Tuning a nanobody against a bacterial ACT domain protein

The target is a bacterial ACT domain-containing protein, and the binder is a 115-residue nanobody. The site spans target strands, neighbouring loops and the edges of helices, mixing hydrophobic and charged side chains. All structures and binding outcomes here are computed, and none has been measured.

Target sequence: MVAKQLSIFLENKSGRLTEVTEVLAKEGVNLSALCIAENADFGILRGIVSEPDKAYKALKDNHFAVNVTDVVGISCPNIPGSLSKVLRFLSDEGVFIEYMYSFANGNTANVIIRPNDMENCIRVLTEKKVDLLAASDLYKL

Starting nanobody: EVQLVESGGGLVQTGDSLRLSCAASGSLSGIWLMAWFRQAPGKQRELVARVDDDGNTKYADFAKVRFTISRDTAKQTVYLQMSSLRPEDTAVYYCAVFDGDNLYWGQGTQVTVSS

The two are predicted to dock like this:
């Protein structure tokens, strides 16, 4: 199941992340999962939101640089070795992961993956019976 | 491999103009954002201007009046037109490109503005 992720360029200016969250709140859009890659020069917010198309338009209308990227979400047990087993399945089939981020939810871990080859990634995960999250489930986290 | 090649820097006088260019080449799946940063000696690198895939621009306060960013999508090239240059604009100017997944930096081009 392919989900939409937003990537938002954050100028190294005080309050820019707050402004993003305020724009989303005004539109009634929830930010289900996020990660931030940040340095002294700028930040990139990557996130899953409840209504990707609505959020994209609202952020563009508020003059943010924003991009939409396809990602896949999986659920695995929150125990040692469960993620490494999945990553081994992908690497053995030549699937390269551009980046990923994860968060625990009790006894499970939800993992967002950006692969270089989405079709092959989904094929391998499906063949190995990995729990693929529906896009709609990702948006409701 | 992605390569960014900046050009157009040099030594100029106060009040002069320069046009920087940066050509992106290699395996890019798409470019959502192109930007110019600069780093003066002893200072942190700072954003000068950026332009997104819709042509929307944003500038640092010091650049709003005197600098213009533009891009040629067909050539995968970004430009920085700098006018009314001042000694405080002396810095290495870096091109940056975002393809949605990754950030790429150029090697930088020196701009030196003498009084």
């Amino acid at each position: 199941m392919v989900a939409k992720q937003l990537s938002i360029f954050l100028e190294n200016k005080s309050g820019r992340l707050t402004e993003v969250t305020e724009v989303l709140a005004k539109e009634g859009v929830n930010l289900s999962a996020l990660c931030i890659a940040e340095n002294a020069d700028f930040g990139i917010l990557r996130g899953i939101v409840s209504e990707p198309d609505k959020a994209y338009k609202a952020l563009k209308d508020n003059h943010f640089a924003v991009n939409v990227t396809d990602v896949v979400g999986i659920s695995c047990p929150n125990i040692p070795g469960s993620l490494s087993k999945v990553l081994r399945f992908l690497s053995d089939e030549g699937v390269f992961i551009e980046y990923m981020y994860s968060f625990a939810n009790g006894n499970t871990a939800n993992v967002i993956i950006r692969p270089n080859d989405m079709e092959n990634c989904i094929r391998v995960l499906t063949e190995k019976k990995v729990d693929l999250l529906a896009a709609s489930d990702l948006y409701k986290l | 491999e992605v390569q960014l090649v900046e050009s157009g820097g040099g030594l100029v006088q106060t009040g002069d103009s320069l046009r920087l260019s940066c050509a992106a080449s290699g395996s890019l799946s798409g470019i959502w954002l192109m930007a110019w940063f600069r780093q003066a000696p002893g200072k942190q690198r700072e954003l000068v201007a950026r332009v997104d895939d819709d042509g929307n621009t944003k500038y640092a306060d010091f650049a709003k009046v005197r600098f213009t960013i533009s891009r040629d999508t067909a050539k995968q090239t970004v430009y920085l037109q700098m006018s009314s240059l001042r000694p405080e604009d002396t810095a290495v100017y870096y091109c940056a490109v975002f393809d949605g997944d990754n950030l790429y930096w150029g090697q930088g081009t020196q701009v030196t503005v003498s009084s």

Numbering runs sequentially along each chain rather than by an antibody scheme. Every mutation is in the nanobody, and each round is compared with the parent sequence, the best design so far.

Round 1. p.Asp54Tyr replaces a CDR2 aspartate that forms a salt bridge with target Lys60. The variant's predicted interaction keeps about the strength of the parent's, and the parent stays. Tyrosine rests against Lys60 instead. The bridge seems dispensable, perhaps because binder Asp52 and Asp53 also pair with that lysine.

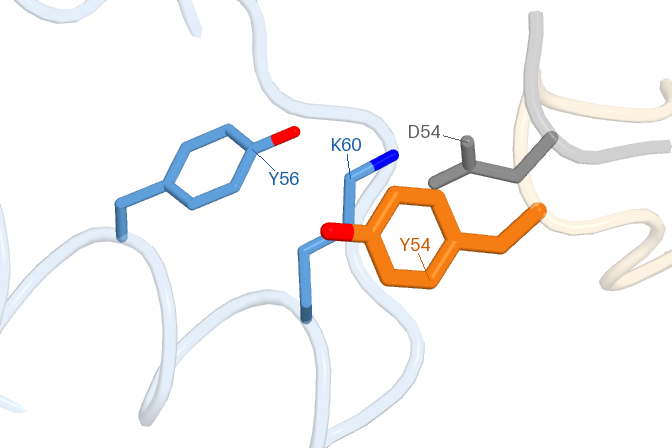
p.Asp54Tyr beside target Tyr56 and Lys60, with the old side chain gray, the new one orange and target residues blue. Only one of the repeated predictions is pictured each time, with dashes for its possible hydrogen bonds; the text follows the consensus of the predictions, so the two can differ.

Round 2. p.Leu33Phe changes a CDR1 leucine lying against target Phe9 and Ala65. Predicted affinity worsens. The ring reaches only Phe9 and the binder shifts, parting its Trp32 from Phe9 and its Asp52 from Lys60. Phenylalanine may be the wrong shape for this space.

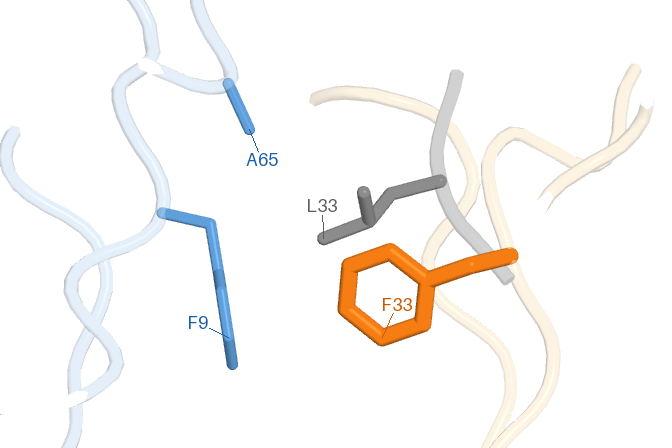
p.Leu33Phe with target Phe9 and Ala65.

Round 3. p.Lys58Arg swaps a CDR2 lysine that touches target Glu11 and sits near the like-charged Arg16. Modelled binding strength grows, and this variant becomes the parent sequence. Arginine stays against Glu11, and binder Gly100 gains a backbone hydrogen bond to target Arg46. The broad guanidinium group may suit the glutamate better, even with target Lys13 and Arg16 close by.

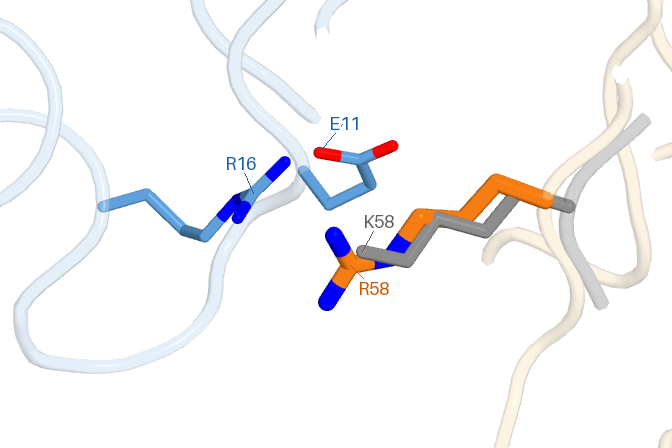
p.Lys58Arg with target Glu11 and Arg16.

Round 4. p.Asp52Trp removes a CDR2 salt bridge to target Lys60. The mutation sharply weakens predicted binding. Tryptophan settles on target Ala65 and the pose moves, pulling binder Trp32 off target Ser7, Ile8 and Phe9. The likely cost is both the lost charge pair and bulk that displaces a neighbour.

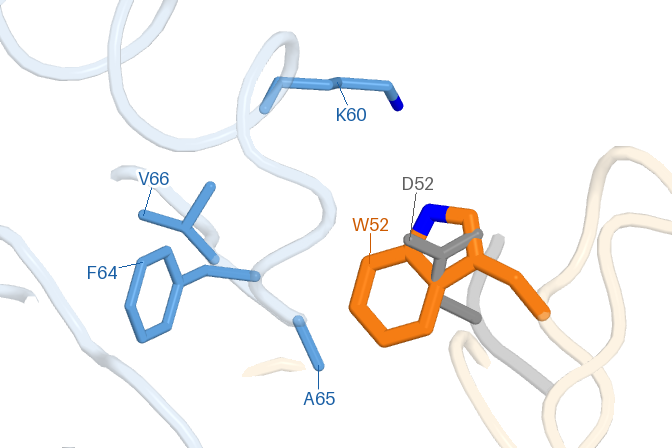
p.Asp52Trp with target Lys60, Phe64, Ala65 and Val66.

Round 5. p.Asp101Ile alters a CDR3 aspartate that bridges to target Arg114, touches Tyr99 and hydrogen-bonds through its backbone to Arg46. The computed outcome is a large loss of binding. Isoleucine lies against target Glu98, Tyr99 and Arg114, but the salt bridge and backbone bond disappear. Nonpolar contact seems a poor substitute in this charged patch.

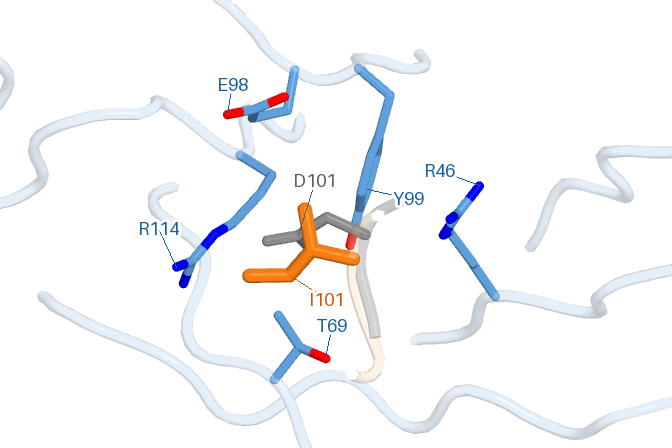
p.Asp101Ile with target Arg46, Thr69, Glu98, Tyr99 and Arg114.

Round 6. p.Asp53Phe replaces a CDR2 residue that only grazes target Lys60 in this parent. Computationally, the variant binds less favorably. The ring finds target Ala65 and Asn67, while binder Trp32 loses its hydrogen bond to the Val66 backbone and binder Asp52 its salt bridge. The new ring probably competes for surface that Trp32 already uses.

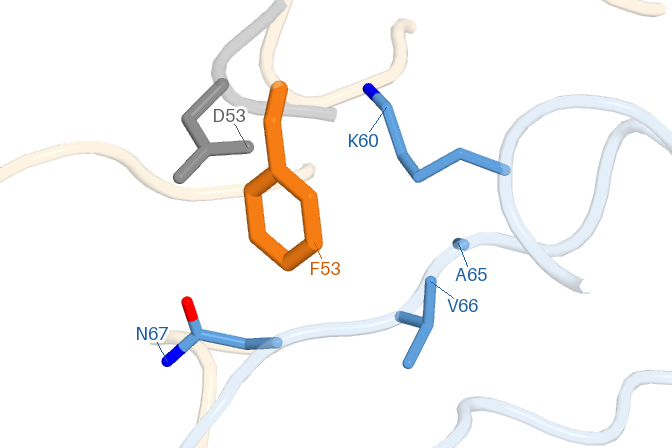
p.Asp53Phe with target Lys60, Ala65, Val66 and Asn67.

Round 7. p.Trp32Leu, p.Arg50Phe and p.Asp101Glu arrive together. Trp32 spreads across the target from Ser7, Ile8 and Phe9 to Ile44, Ala65, Val66 and Asn67. Arg50 pairs with target Glu11 and bonds to the His63 backbone, and Asp101 pairs with Arg114. The modelled interaction loses strength. Leucine covers only Val66 and Asn67, and phenylalanine touches Phe9 and Glu11 without the polar bonds. Glutamate trades the Arg114 bridge for hydrogen bonds to target Thr69 and Tyr99, near the like-charged Glu98. Any of these could contribute.

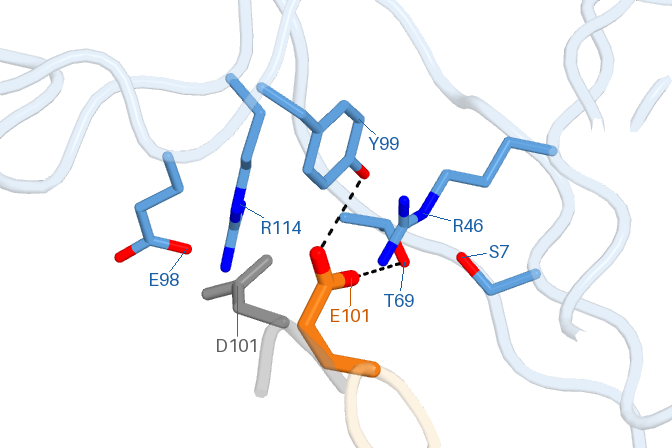
p.Asp101Glu with target Ser7, Arg46, Thr69, Glu98, Tyr99 and Arg114.

Round 8. p.Leu33Thr changes the leucine resting on target Phe9. Predicted affinity falls. Threonine touches Ala65 instead, and the binder shifts, taking its Trp32 away from target Ser7, Ile8 and Phe9. A short, polar side chain probably cannot reproduce leucine's fit against the ring.

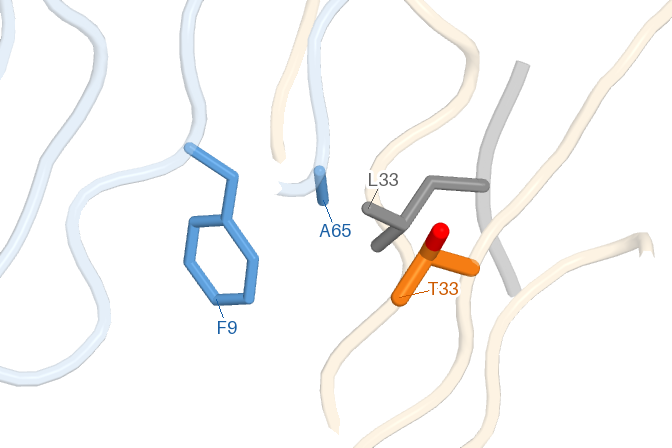
p.Leu33Thr with target Phe9 and Ala65.

Round 9. p.Trp32Leu, p.Asp52Tyr and p.Phe98Ile alter the broadly packed tryptophan, a salt bridge to target Lys60, and a CDR3 ring touching target Phe9, Phe42 and Ile44. Expected binding strength shrinks greatly. The variant cannot be placed on the target with confidence, so there are no reliable contacts to explain the drop or single out a mutation.

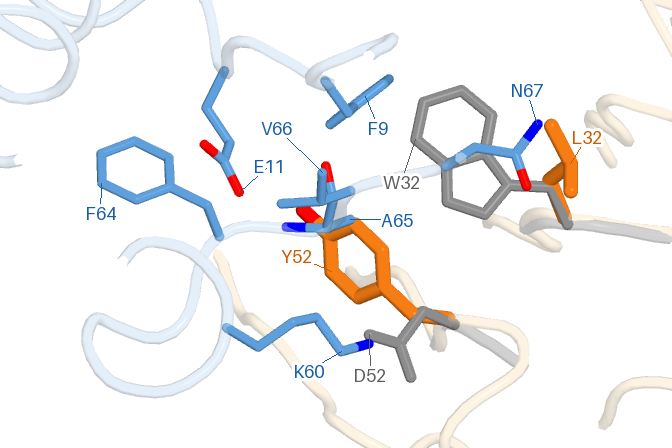
p.Trp32Leu and p.Asp52Tyr laid onto the earlier design's pose, with target Phe9, Glu11, Lys60 and Phe64 through Asn67.

Round 10. p.Leu33Phe returns, now in the Arg58 parent, where the leucine contacts target Phe9. It weakens predicted binding. The ring touches both Phe9 and Ala65, but binder Trp32 loses target Ile8 and its bond to the Val66 backbone. Every replacement so far disturbs Trp32, suggesting that leucine helps seat it.

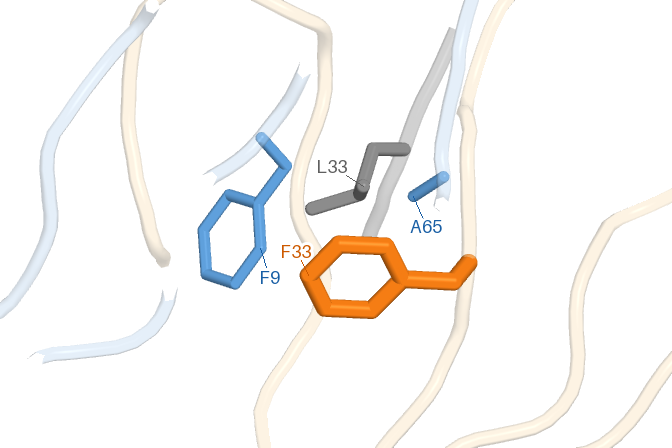
p.Leu33Phe with target Phe9 and Ala65.

Round 11. p.Arg50Lys replaces the CDR2 arginine that pairs with target Glu11, lies against Phe9 and Ala65, and bonds to the His63 backbone. The predicted result is a severe loss of binding. Lysine keeps the salt bridge but drops those other contacts, and the pose shifts, dislodging binder Trp32 from Phe9. Charge alone is apparently not enough, and arginine's reach and flat, hydrogen-bonding tip seem to matter.

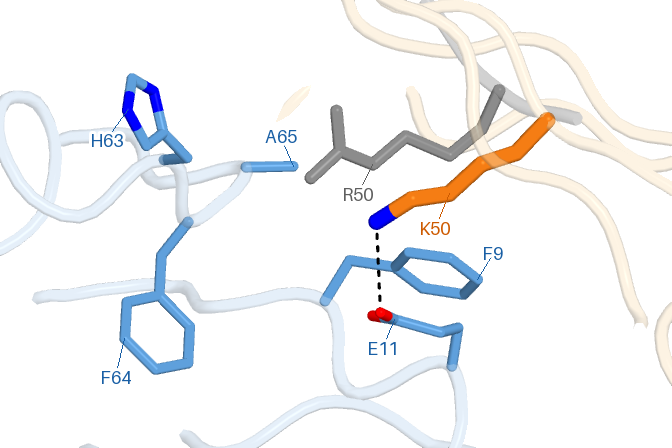
p.Arg50Lys with target Phe9, Glu11, His63, Phe64 and Ala65.

Round 12. p.Leu33Gly removes the side chain that meets target Phe9. In the model, this binder compares unfavorably with the parent. Glycine makes no lasting contact, the pose moves, and binder Trp32 again leaves Ser7, Ile8 and Phe9. With larger and smaller residues both faring worse, leucine's particular shape looks important.

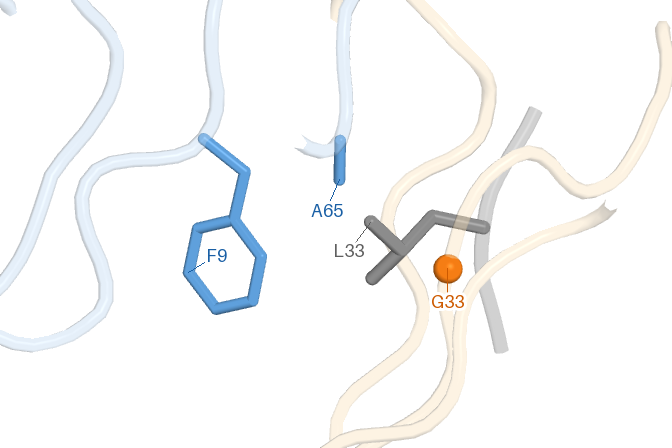
p.Leu33Gly with target Phe9 and Ala65.

Round 13. p.Leu103Val shortens a CDR3 residue sitting against target Phe42. The predicted interaction gains strength, making this the parent sequence. Valine still touches Phe42, while binder Asp101 gains a hydrogen bond to target Tyr99 and binder Trp105 reaches target Asp41. A compact side chain may let the loop settle better, although binder Phe98 gives up target Ile44.

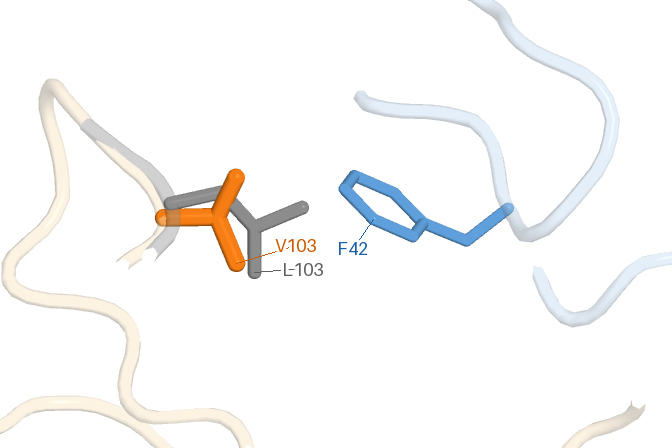
p.Leu103Val with target Phe42.

Round 14. p.Phe98Trp enlarges the ring that contacts target Phe9 and Phe42. Computed affinity worsens greatly. The new tryptophan leaves Phe42 and spreads over target Ser7, Ile8, Phe9, Ile44, Ala65 and Val66, while binder Trp32 loses Ser7, Ile8 and Phe9. The tryptophans appear to compete for the same surface.

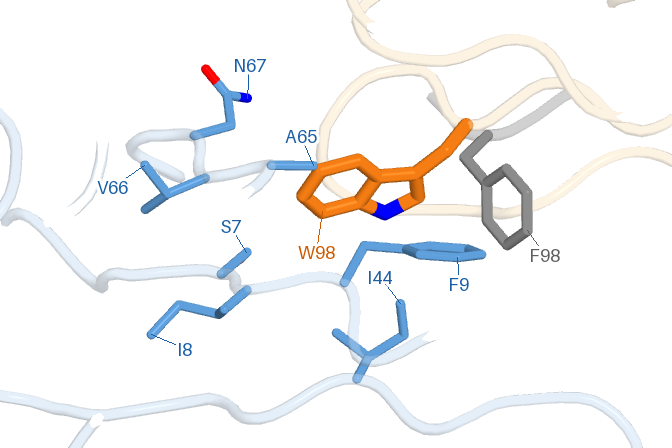
p.Phe98Trp with target Ser7, Ile8, Phe9, Ile44, Ala65, Val66 and Asn67.

Round 15. p.Trp32Phe, p.Asp53Phe and p.Arg58Ile change the wide-reaching tryptophan and residues that, in this parent, form salt bridges with target Lys60 and Glu11 respectively. Modelled binding strength shrinks steeply. Phe32 covers only target Ala65, Val66 and Asn67, Phe53 finds no stable partner, and Ile58 touches Glu11 without a charge. Reduced coverage and lost charge pairs are plausible causes, but their shares cannot be separated.

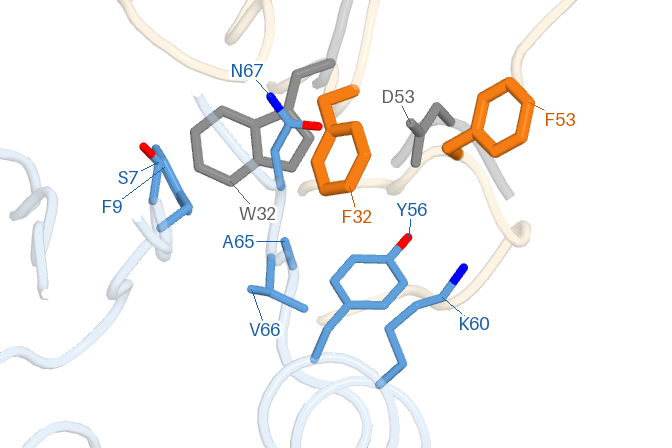
p.Trp32Phe and p.Asp53Phe with target Ser7, Phe9, Tyr56, Lys60, Ala65, Val66 and Asn67.

Round 16. p.Gly30Asn, p.Asp54Gly and p.Asn102Asp affect a CDR1 glycine with no regular target contact, an aspartate bridging to target Lys60, and an asparagine bonded to target Glu98. Together they improve predicted binding and are carried forward. Asn30 hydrogen-bonds to target Asn67, Gly54 hardly reaches Lys60, and Asp102 makes no consistent contact. Binder Trp32 also loses Ser7, Ile8 and its backbone bond, though it keeps Phe9. The new hydrogen bond may help, but no mutation can be credited alone.

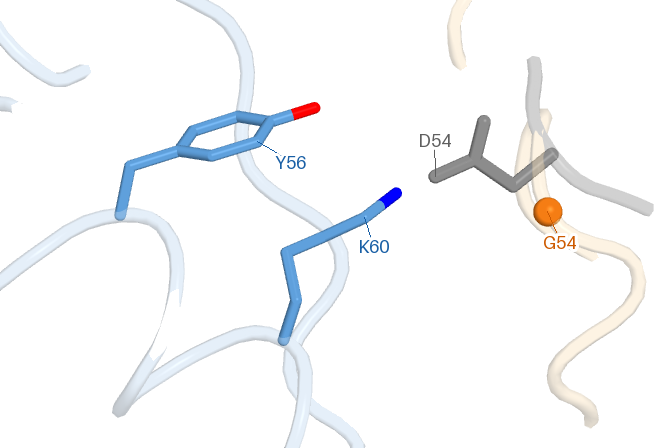
p.Asp54Gly with target Tyr56 and Lys60.

Round 17. p.Asp101Ser replaces the aspartate that bridges to target Arg114 and bonds to Tyr99, close to the like-charged Glu98. The computed outcome is a loss of binding. Serine hydrogen-bonds to Glu98 but gives up both Tyr99 and Arg114. Every variant tried here loses the Arg114 bridge, which suggests it is worth the nearby repulsion.

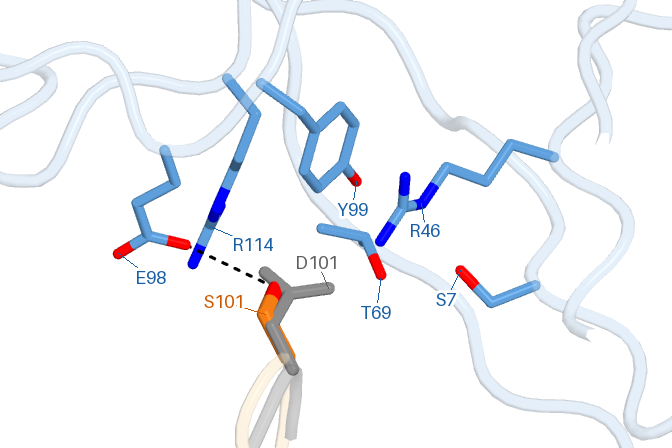
p.Asp101Ser with target Ser7, Arg46, Thr69, Glu98, Tyr99 and Arg114.

The best design comes from round 16 and carries p.Gly30Asn, p.Asp54Gly, p.Lys58Arg, p.Asn102Asp and p.Leu103Val. It is predicted to bind far better than the starting nanobody, with a confidently modelled interface.

Final nanobody: EVQLVESGGGLVQTGDSLRLSCAASGSLSNIWLMAWFRQAPGKQRELVARVDDGGNTRYADFAKVRFTISRDTAKQTVYLQMSSLRPEDTAVYYCAVFDGDDVYWGQGTQVTVSS

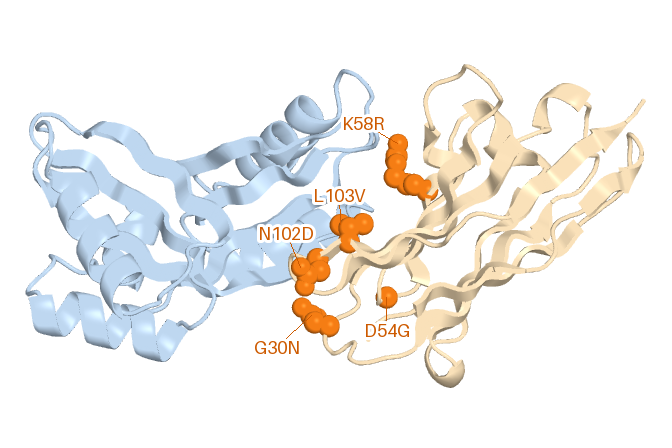
The whole final complex, with the target pale blue, the binder pale orange and side chains that differ from the start as orange spheres.

The predictions favor a closely fitted hydrophobic centre around target Phe9 and Phe42. On the binder, that means leucine at 33, phenylalanine at 98, a compact valine at 103 and, probably, tryptophan at 32, which was only ever replaced alongside other residues.

Around that centre, they favor specific charge pairs: binder Arg50 and Arg58 facing target Glu11, binder Asp52 facing target Lys60, and binder Asp101 facing target Arg114. Position 54 is tolerant, and asparagine at 30 may add a useful bond to target Asn67. The models disfavor lysine in place of either arginine, uncharged residues at 101, reshaping Leu33, and larger rings at 52, 53 or 98, which gain contacts of their own while unsettling Trp32.